The target was a putative auto-transporter adhesin head GIN domain-containing protein from Alistipes indistinctus, possibly a single domain of it. Its site was a row of loops rich in threonine and glycine, with an arginine-bearing loop at one end.

Target sequence: MKKLILLFSVVAAAAMTGFYAQGRPDAGAISAAGDRQMYRVTRFEGQPITGVSASVGFRVEVNESARTSVRVEIPAEWQDRLICEISPEGVVRLGIDTEGLRNFRGHDLTAVVNLGKVDVMKASTGAKITCNGSFTGGNAEISASTGGMVSGLTLTASGVGIKVSTGASVKDLHIVAGQVTAEGSTGASLSGAVFDASALSCKAGTGASLSMSHTGQSAALASNTGGSIRISGSTGSLTVNKSRTGGRVDTGNYKVDK

Starting 93-residue minibinder: VDLDDFDPDDYEGYSLGAVFVALFLRTILKLAKRSPPKTVRLAAGEAVPAFGFFLDPEHRRELDRIHDDYRKSGDLDAFIAALKELLEKVENQ

The two are predicted to dock like this:
Amino acid sequence: MKKLILLFSVVAAAAMTGFYAQGRPDAGAISAAGDRQMYRVTRFEGQPITGVSASVGFRVEVNESARTSVRVEIPAEWQDRLICEISPEGVVRLGIDTEGLRNFRGHDLTAVVNLGKVDVMKASTGAKITCNGSFTGGNAEISASTGGMVSGLTLTASGVGIKVSTGASVKDLHIVAGQVTAEGSTGASLSGAVFDASALSCKAGTGASLSMSHTGQSAALASNTGGSIRISGSTGSLTVNKSRTGGRVDTGNYKVDK
Amino acid sequence: VDLDDFDPDDYEGYSLGAVFVALFLRTILKLAKRSPPKTVRLAAGEAVPAFGFFLDPEHRRELDRIHDDYRKSGDLDAFIAALKELLEKVENQ
Repeated sequence: MKKLILLFSVVAAAAMTGFYAQGRPDAGAISAAGDRQMYRVTRFEGQPITGVSASVGFRVEVNESARTSVRVEIPAEWQDRLICEISPEGVVRLGIDTEGLRNFRGHDLTAVVNLGKVDVMKASTGAKITCNGSFTGGNAEISASTGGMVSGLTLTASGVGIKVSTGASVKDLHIVAGQVTAEGSTGASLSGAVFDASALSCKAGTGASLSMSHTGQSAALASNTGGSIRISGSTGSLTVNKSRTGGRVDTGNYKVDK
Repeated sequence: VDLDDFDPDDYEGYSLGAVFVALFLRTILKLAKRSPPKTVRLAAGEAVPAFGFFLDPEHRRELDRIHDDYRKSGDLDAFIAALKELLEKVENQ
């Protein structure tokens, strides 16, 4: 039943528009790369992609493109454990199923993702996402945790939430939005961030370090437990809260301009 | 793994457990440079579950013991030395 329905749908699509975008998915191929056998596959060509969630040591390059795709290259020994999925919302999930493995060593796990819209950018468990180009979004979430990294994202959106934790980092953000929230904890860092946003809310705790410039109408900054916020630029109003557990907020280069 | 050359931000090929111990160690060292001893102890207690989440059970139990000793003694140098030993154990497993 399902297979017959799919067959009829494929024929109808090919007769209408499929010939324009003809390009069969890469069925996956194994080839040598130095001393190592590599599995390569291309997925989701022409499907809407709105974000990336990468984990388990994946190194992902995200490029601005009108044509969407995901190209993956991993050691062939991990082929049967590859996680390369897309949600109904268009978020690509990249990882390795480590169930039953001990002392996993993630190396040579790479992907190239082509997309134009960013609503989700998540790196966890040692994953590293590097972004190239300028993107648009609705209400976007950018997060890094558990040693993950997100870098180089230039984004225009309605609102942006940024979360960094557990030794992770987010670097070199350029954001234009109505509001930005940024939270850091557990030894995480945010650096090289430029926020052009009407409202900014920043929280740093548990040894997190958040550094940014901001131009906007209002900012609320809070720090606790060895957290550190350094901010530059200008705002119309500013609220600062520091806890007695050693939070720091440096506004020395931040002008409050009523 | 040579601990003197280990960069947790450039850790391709290392055990993920070892990367997490190294990131925890870096967090503690960073805090110790800029925070009073009480703040370092509080932050360590908040951070152990987060960095320990991906350790194998025996290494997580060892992290918990190392942290418990630090919480009782306040001996930061012993804490750092024990974390370095754990890092070696996890990486060389």

All structures and binding outcomes here were computed, and none was tested experimentally. Each mutant was made from, and compared with, the best design so far, called the template.

At the start, the binder's first two helices lay across the target's repeating loops, from Thr125 to Thr245. Binder Asp56, Glu58 and Glu91 formed salt bridges with target Arg102 and Arg105.

The first mutant, F51Y, was flagged for a possible gain in predicted affinity. In the binder's second helix, Phe51 had rested against target Thr166, Gly167 and Thr186. Tyrosine kept that packing and added hydrogen bonds to the backbone of Gly167 and Thr186. Glycine-rich loops leave their backbone accessible, so the added hydroxyl probably explained the gain. This mutant became the template.

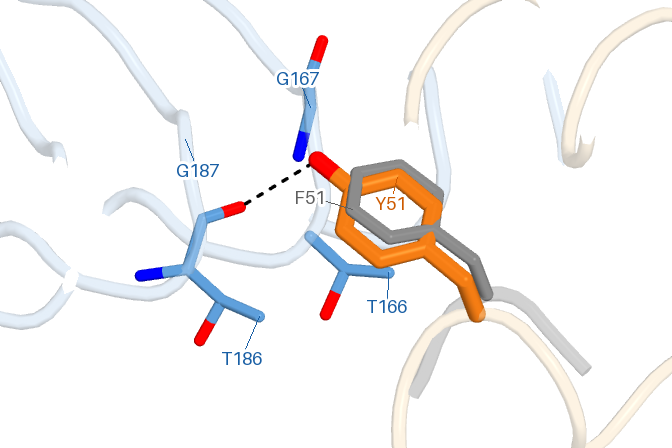
F51Y beside target Thr166, Gly167, Thr186 and Gly187, with the old side chain gray, the new one orange and target residues blue. Only one of the repeated predictions is pictured each time, with dashes for its possible hydrogen bonds; the text counts only contacts that most of the models share.

In silico, F20M with A47M raised affinity for the target. In the first helix, binder Phe20 had contacted target Thr125 and Thr146, whereas methionine kept only Thr146. In the second, Ala47 had hardly reached target Thr186 and Thr206, and methionine settled against both. Filling that gap may have helped, although the substitutions were not separated and some hydrogen bonds were lost elsewhere. Both were carried forward.

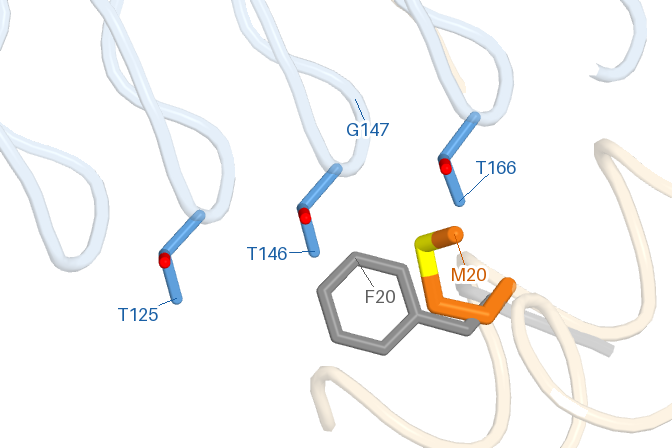
F20M near target Thr125, Thr146, Gly147 and Thr166.

The predicted grip of the L31Y mutant loosened sharply. Leu31, in the binder's first helix, had lain against target Gly207 and Gly226, but tyrosine only grazed Gly207. The binder shifted, and its Glu12 lost a salt bridge to target Arg59. The ring was probably too bulky to sit so close to the target backbone. The template kept leucine.

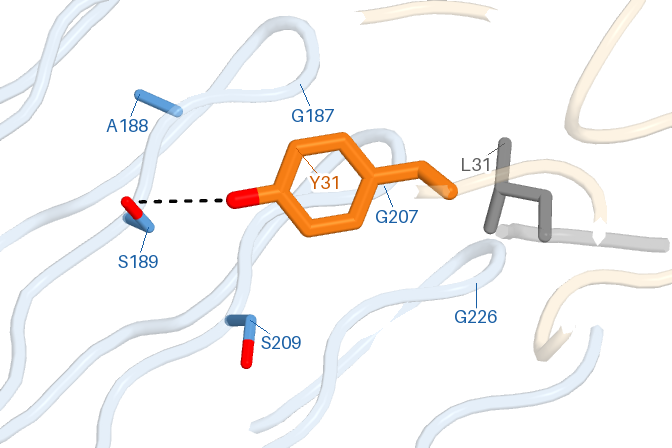
L31Y among target Gly187, Ala188, Ser189, Gly207, Ser209 and Gly226.

Carrying L16F and K30R, the modelled complex appeared more stable than the template's. At the start of the binder's first helix, Leu16 had contacted target Thr125, and phenylalanine extended that contact to Gly126 and Thr146. Neither lysine nor arginine at binder position 30 engaged the target consistently. The broader ring was therefore the likelier contributor, though it was not tested alone. Both substitutions entered the template.

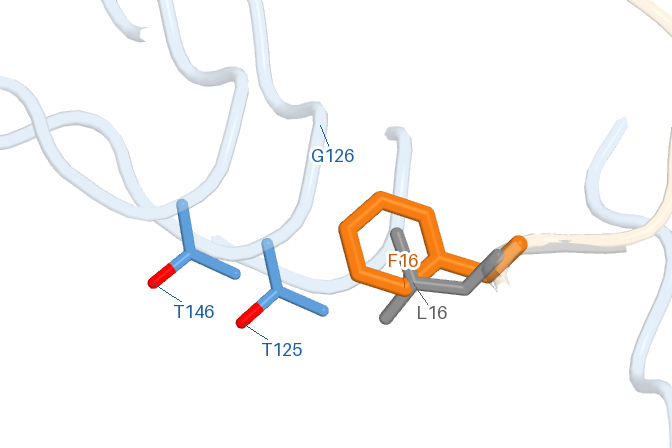
L16F beside target Thr125, Gly126 and Thr146.

L23I with L42R was flagged as probably neutral for predicted affinity. Binder Ile23 packed against target Gly167, which leucine had only brushed. Arg42, in the second helix, contacted target Thr225 and Thr245 just as leucine had, presumably through its aliphatic stem. The binder moved, and its Arg34 lost a hydrogen bond to target Gly207, so gains and losses may have cancelled. Neither substitution was kept.

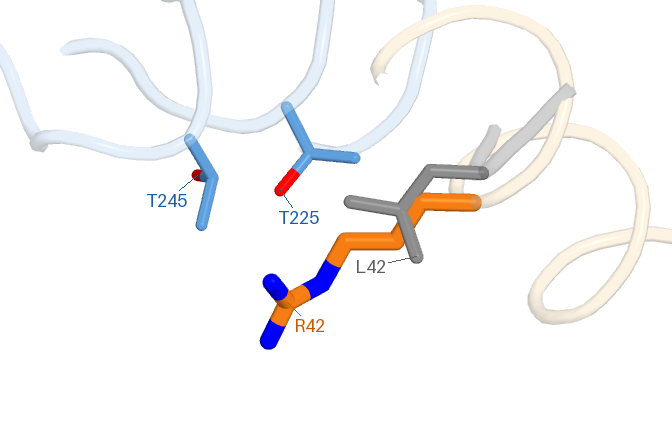
L42R beside target Thr225 and Thr245.

In silico, Y11F with E91N left affinity about unchanged. Tyr11, in the binder's opening loop, had packed against target Gly126 and hydrogen-bonded to its backbone, while phenylalanine made no lasting contact. In the fourth helix, Asn91 gave up the salt bridge and backbone hydrogen bond that Glu91 had made with target Arg105. The binder shifted without an evident penalty, suggesting that these contacts were dispensable. The template stayed as it was.

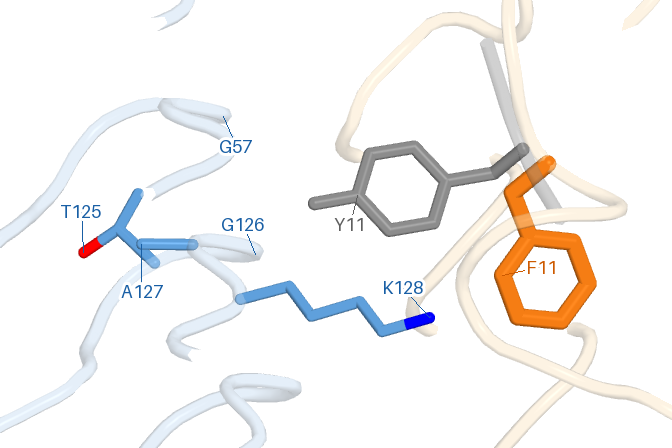
Y11F near target Gly57, Thr125, Gly126, Ala127 and Lys128.

The modelled grip of the L31V mutant neither tightened nor loosened. Valine gave up leucine's packing against target Gly207 and Gly226 and only skimmed Gly187 and Gly207, while binder Ser35 gained a hydrogen bond to the Gly226 backbone. Since valine and tyrosine both lost packing here, the earlier penalty more likely came from tyrosine's size. Leucine was retained.

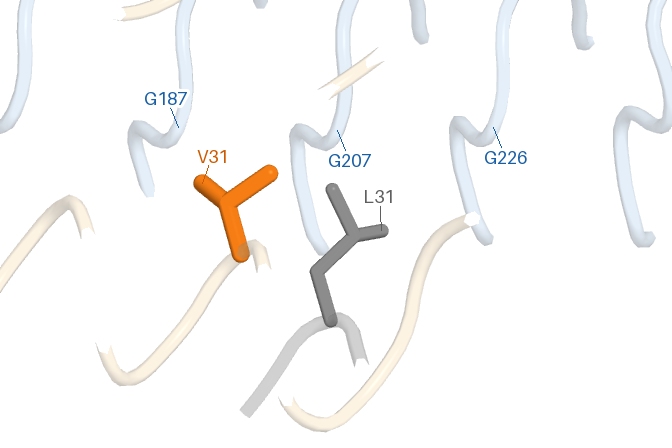
L31V near target Gly187, Gly207 and Gly226.

Carrying R34Y, E46Q and Q93Y, the predicted complex appeared less stable than the template's. At the end of the binder's first helix, Arg34 had hydrogen-bonded to the backbone of target Gly207, Ala208 and Gly226. Tyrosine made none of those bonds and leaned on target Arg248 instead. Binder Gln46 preserved glutamate's contacts with target Thr206, but the terminal Tyr93 lost glutamine's hydrogen bond to target Asn103, and the binder shifted. Losing arginine's several donors was a plausible cause, though not an isolated one. All three were discarded.

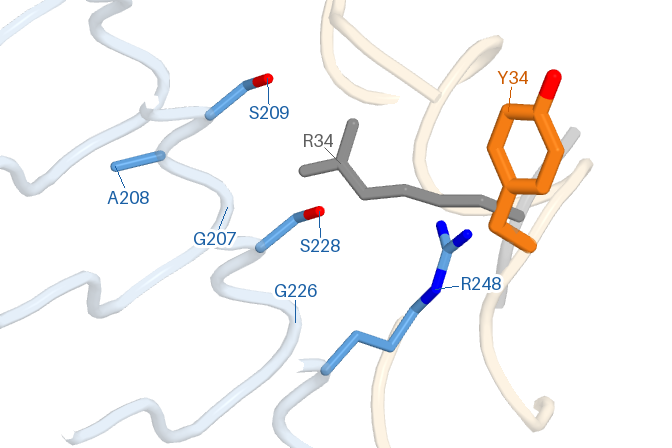
R34Y among target Gly207, Ala208, Ser209, Gly226, Ser228 and Arg248.

M47F with A50G was flagged for a possible loss of predicted affinity. Binder Met47 had covered target Thr186 and Thr206, whereas phenylalanine left Thr206 for Thr166, Gly167 and Thr186. Binder Gly50 lost alanine's contact with target Thr166. The rigid ring may have fitted less well, or glycine may have weakened the second helix as well as removing a methyl group. The template was unchanged.

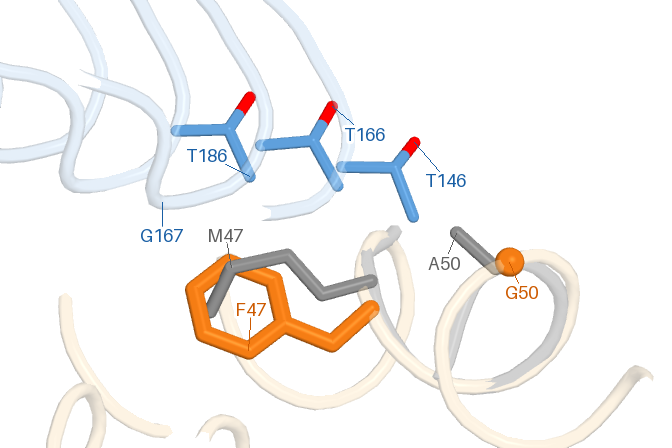
M47F and A50G near target Thr146, Thr166, Gly167 and Thr186, with the old binder laid onto the new pose.

In silico, D10A with M20A lowered affinity greatly. Binder Asp10 had been only marginally in contact with target Lys128, while Met20 had packed against target Thr146. Neither alanine held a contact, and the binder changed position. Because phenylalanine and methionine had both reached the threonines from position 20, a gap there seemed the likelier cause, although the lost charge could have contributed. Neither substitution was adopted.

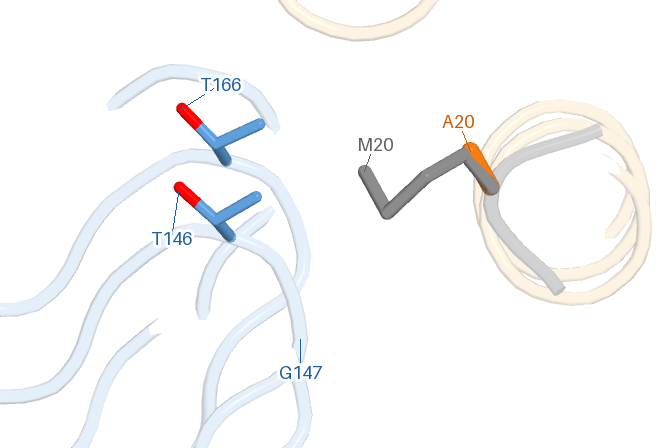
M20A near target Thr146, Gly147 and Thr166.

The predicted grip of the V19Q, S35K and A43V mutant tightened. Ser35, in the loop after the binder's first helix, had scarcely reached target Gly226. Lysine lay along target Gly207 and hydrogen-bonded to Ser209, Ser228 and the backbone of Ala208 and Gly226, a cluster of oxygens well suited to its ammonium group. Binder Val43 packed against target Thr186, Gly187 and Thr206, where alanine had made little contact. Binder Gln19 came just within reach of target Arg59, Gly106 and His107, while valine had held no contact. The lysine and the new valine offered the clearest explanations, but credit could not be divided. All three joined the template.

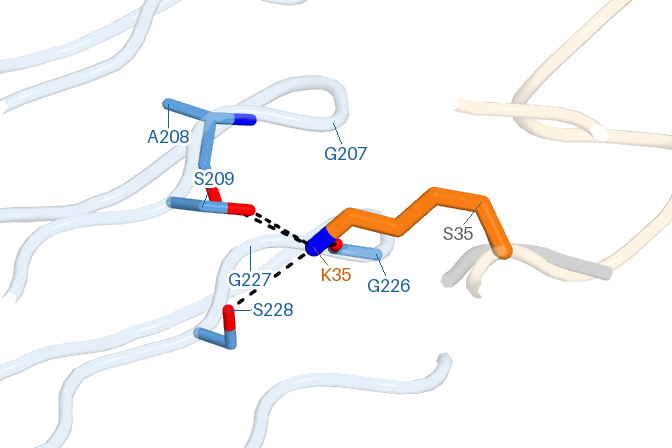
S35K among target Gly207, Ala208, Ser209, Gly226, Gly227 and Ser228, with the old binder laid onto the new pose.

Carrying K35E and D56R, the modelled complex appeared far less stable than the template's. Binder Glu35 abandoned lysine's hydrogen-bond network and paired with target Arg248 instead. In the loop after the second helix, binder Asp56 had formed a salt bridge with target Arg102 and a hydrogen bond to the Asn103 backbone. Arginine lost both and brought a like charge close to Arg102, and the binder shifted. Either reversal could have been costly, and the new salt bridge did not compensate. Both were dropped.

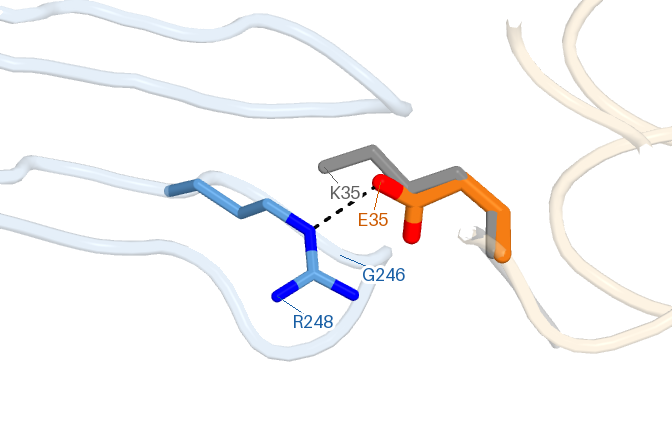
K35E near target Gly246 and Arg248, with the old binder laid onto the new pose.

F16H with F54H was flagged as unlikely to alter predicted affinity. In this template, binder Phe16 contacted target Val56, Phe104 and Thr125, with a backbone-to-backbone hydrogen bond to Phe104, and histidine preserved all of this. Binder His54 kept phenylalanine's contact with target Thr125 but lost Thr98. Smaller, more polar rings seemed adequate at these positions, but the template kept both phenylalanines.

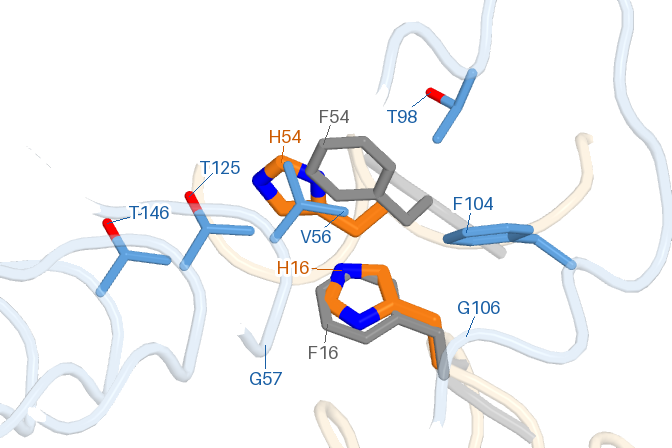
F16H and F54H among target Val56, Gly57, Thr98, Phe104, Gly106, Thr125 and Thr146.

In silico, F16M with E46A and Q93N made little difference to affinity. Binder Met16 retained target Val56 and Phe104, including the backbone hydrogen bond, and exchanged Thr125 for Gly57. Binder Ala46 lost glutamate's hydrogen bond to target Thr186, and Asn93 lost glutamine's to target Asn103. Position 16 thus seemed not to require a ring, and neither lost bond appeared essential. None of the three was kept.

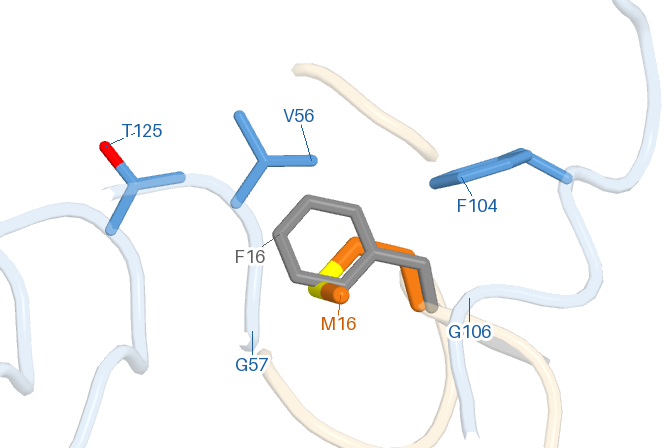
F16M among target Val56, Gly57, Phe104, Gly106 and Thr125.

The best design overall carried L16F, V19Q, F20M, K30R, S35K, A43V, A47M and F51Y. It was predicted to bind far better than the starting design, with a confidently modelled interface.

Final sequence: VDLDDFDPDDYEGYSFGAQMVALFLRTILRLAKRKPPKTVRLVAGEMVPAYGFFLDPEHRRELDRIHDDYRKSGDLDAFIAALKELLEKVENQ

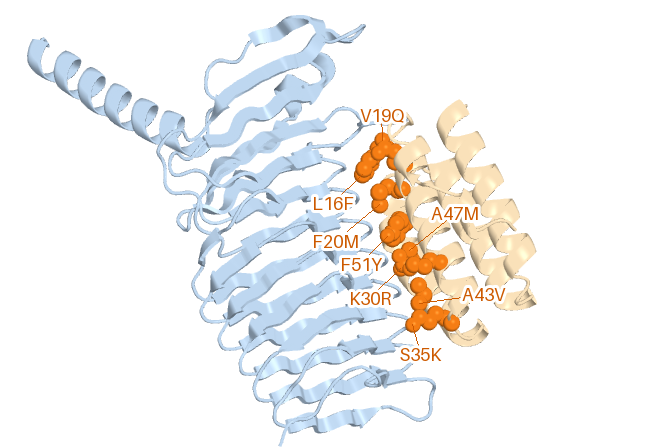
The whole final complex, with the target pale blue, the binder pale orange and side chains that differ from the start as orange spheres.

The predictions favored a binder that covered the target's threonine and glycine loops with well-fitted side chains and offered hydrogen-bond donors to their backbone. Tyrosine at binder position 51 did both, and was the only gain traced to a single substitution. In the final model it bonded to target Gly147 and Thr166, one loop over from its first partners. Binder Lys35 suited the oxygens around target Ala208, Ser209, Gly226 and Ser228, and Arg30 ended up bonded to the backbone of target Gly187.

For packing, the predictions favored phenylalanine at binder position 16, with histidine or methionine tolerated, along with methionine at 20, leucine or valine at 31, valine at 43 and alanine at 50. Methionine at 47 accompanied a gain but was not among the final model's main contacts. Acidic binder residues complemented the target's basic ones: Asp9 and Glu12 near Lys128 and Arg59, and Asp56 and Glu58 near Arg102. The side-chain bonds from binder positions 11, 46, 91 and 93 appeared more negotiable.

The clearest thing to avoid was a bulky ring at binder position 31. On evidence from combined substitutions, the predictions also disfavored trimming position 20 to alanine, reversing the charges at 35 and 56, placing tyrosine at 34, and pairing phenylalanine at 47 with glycine at 50.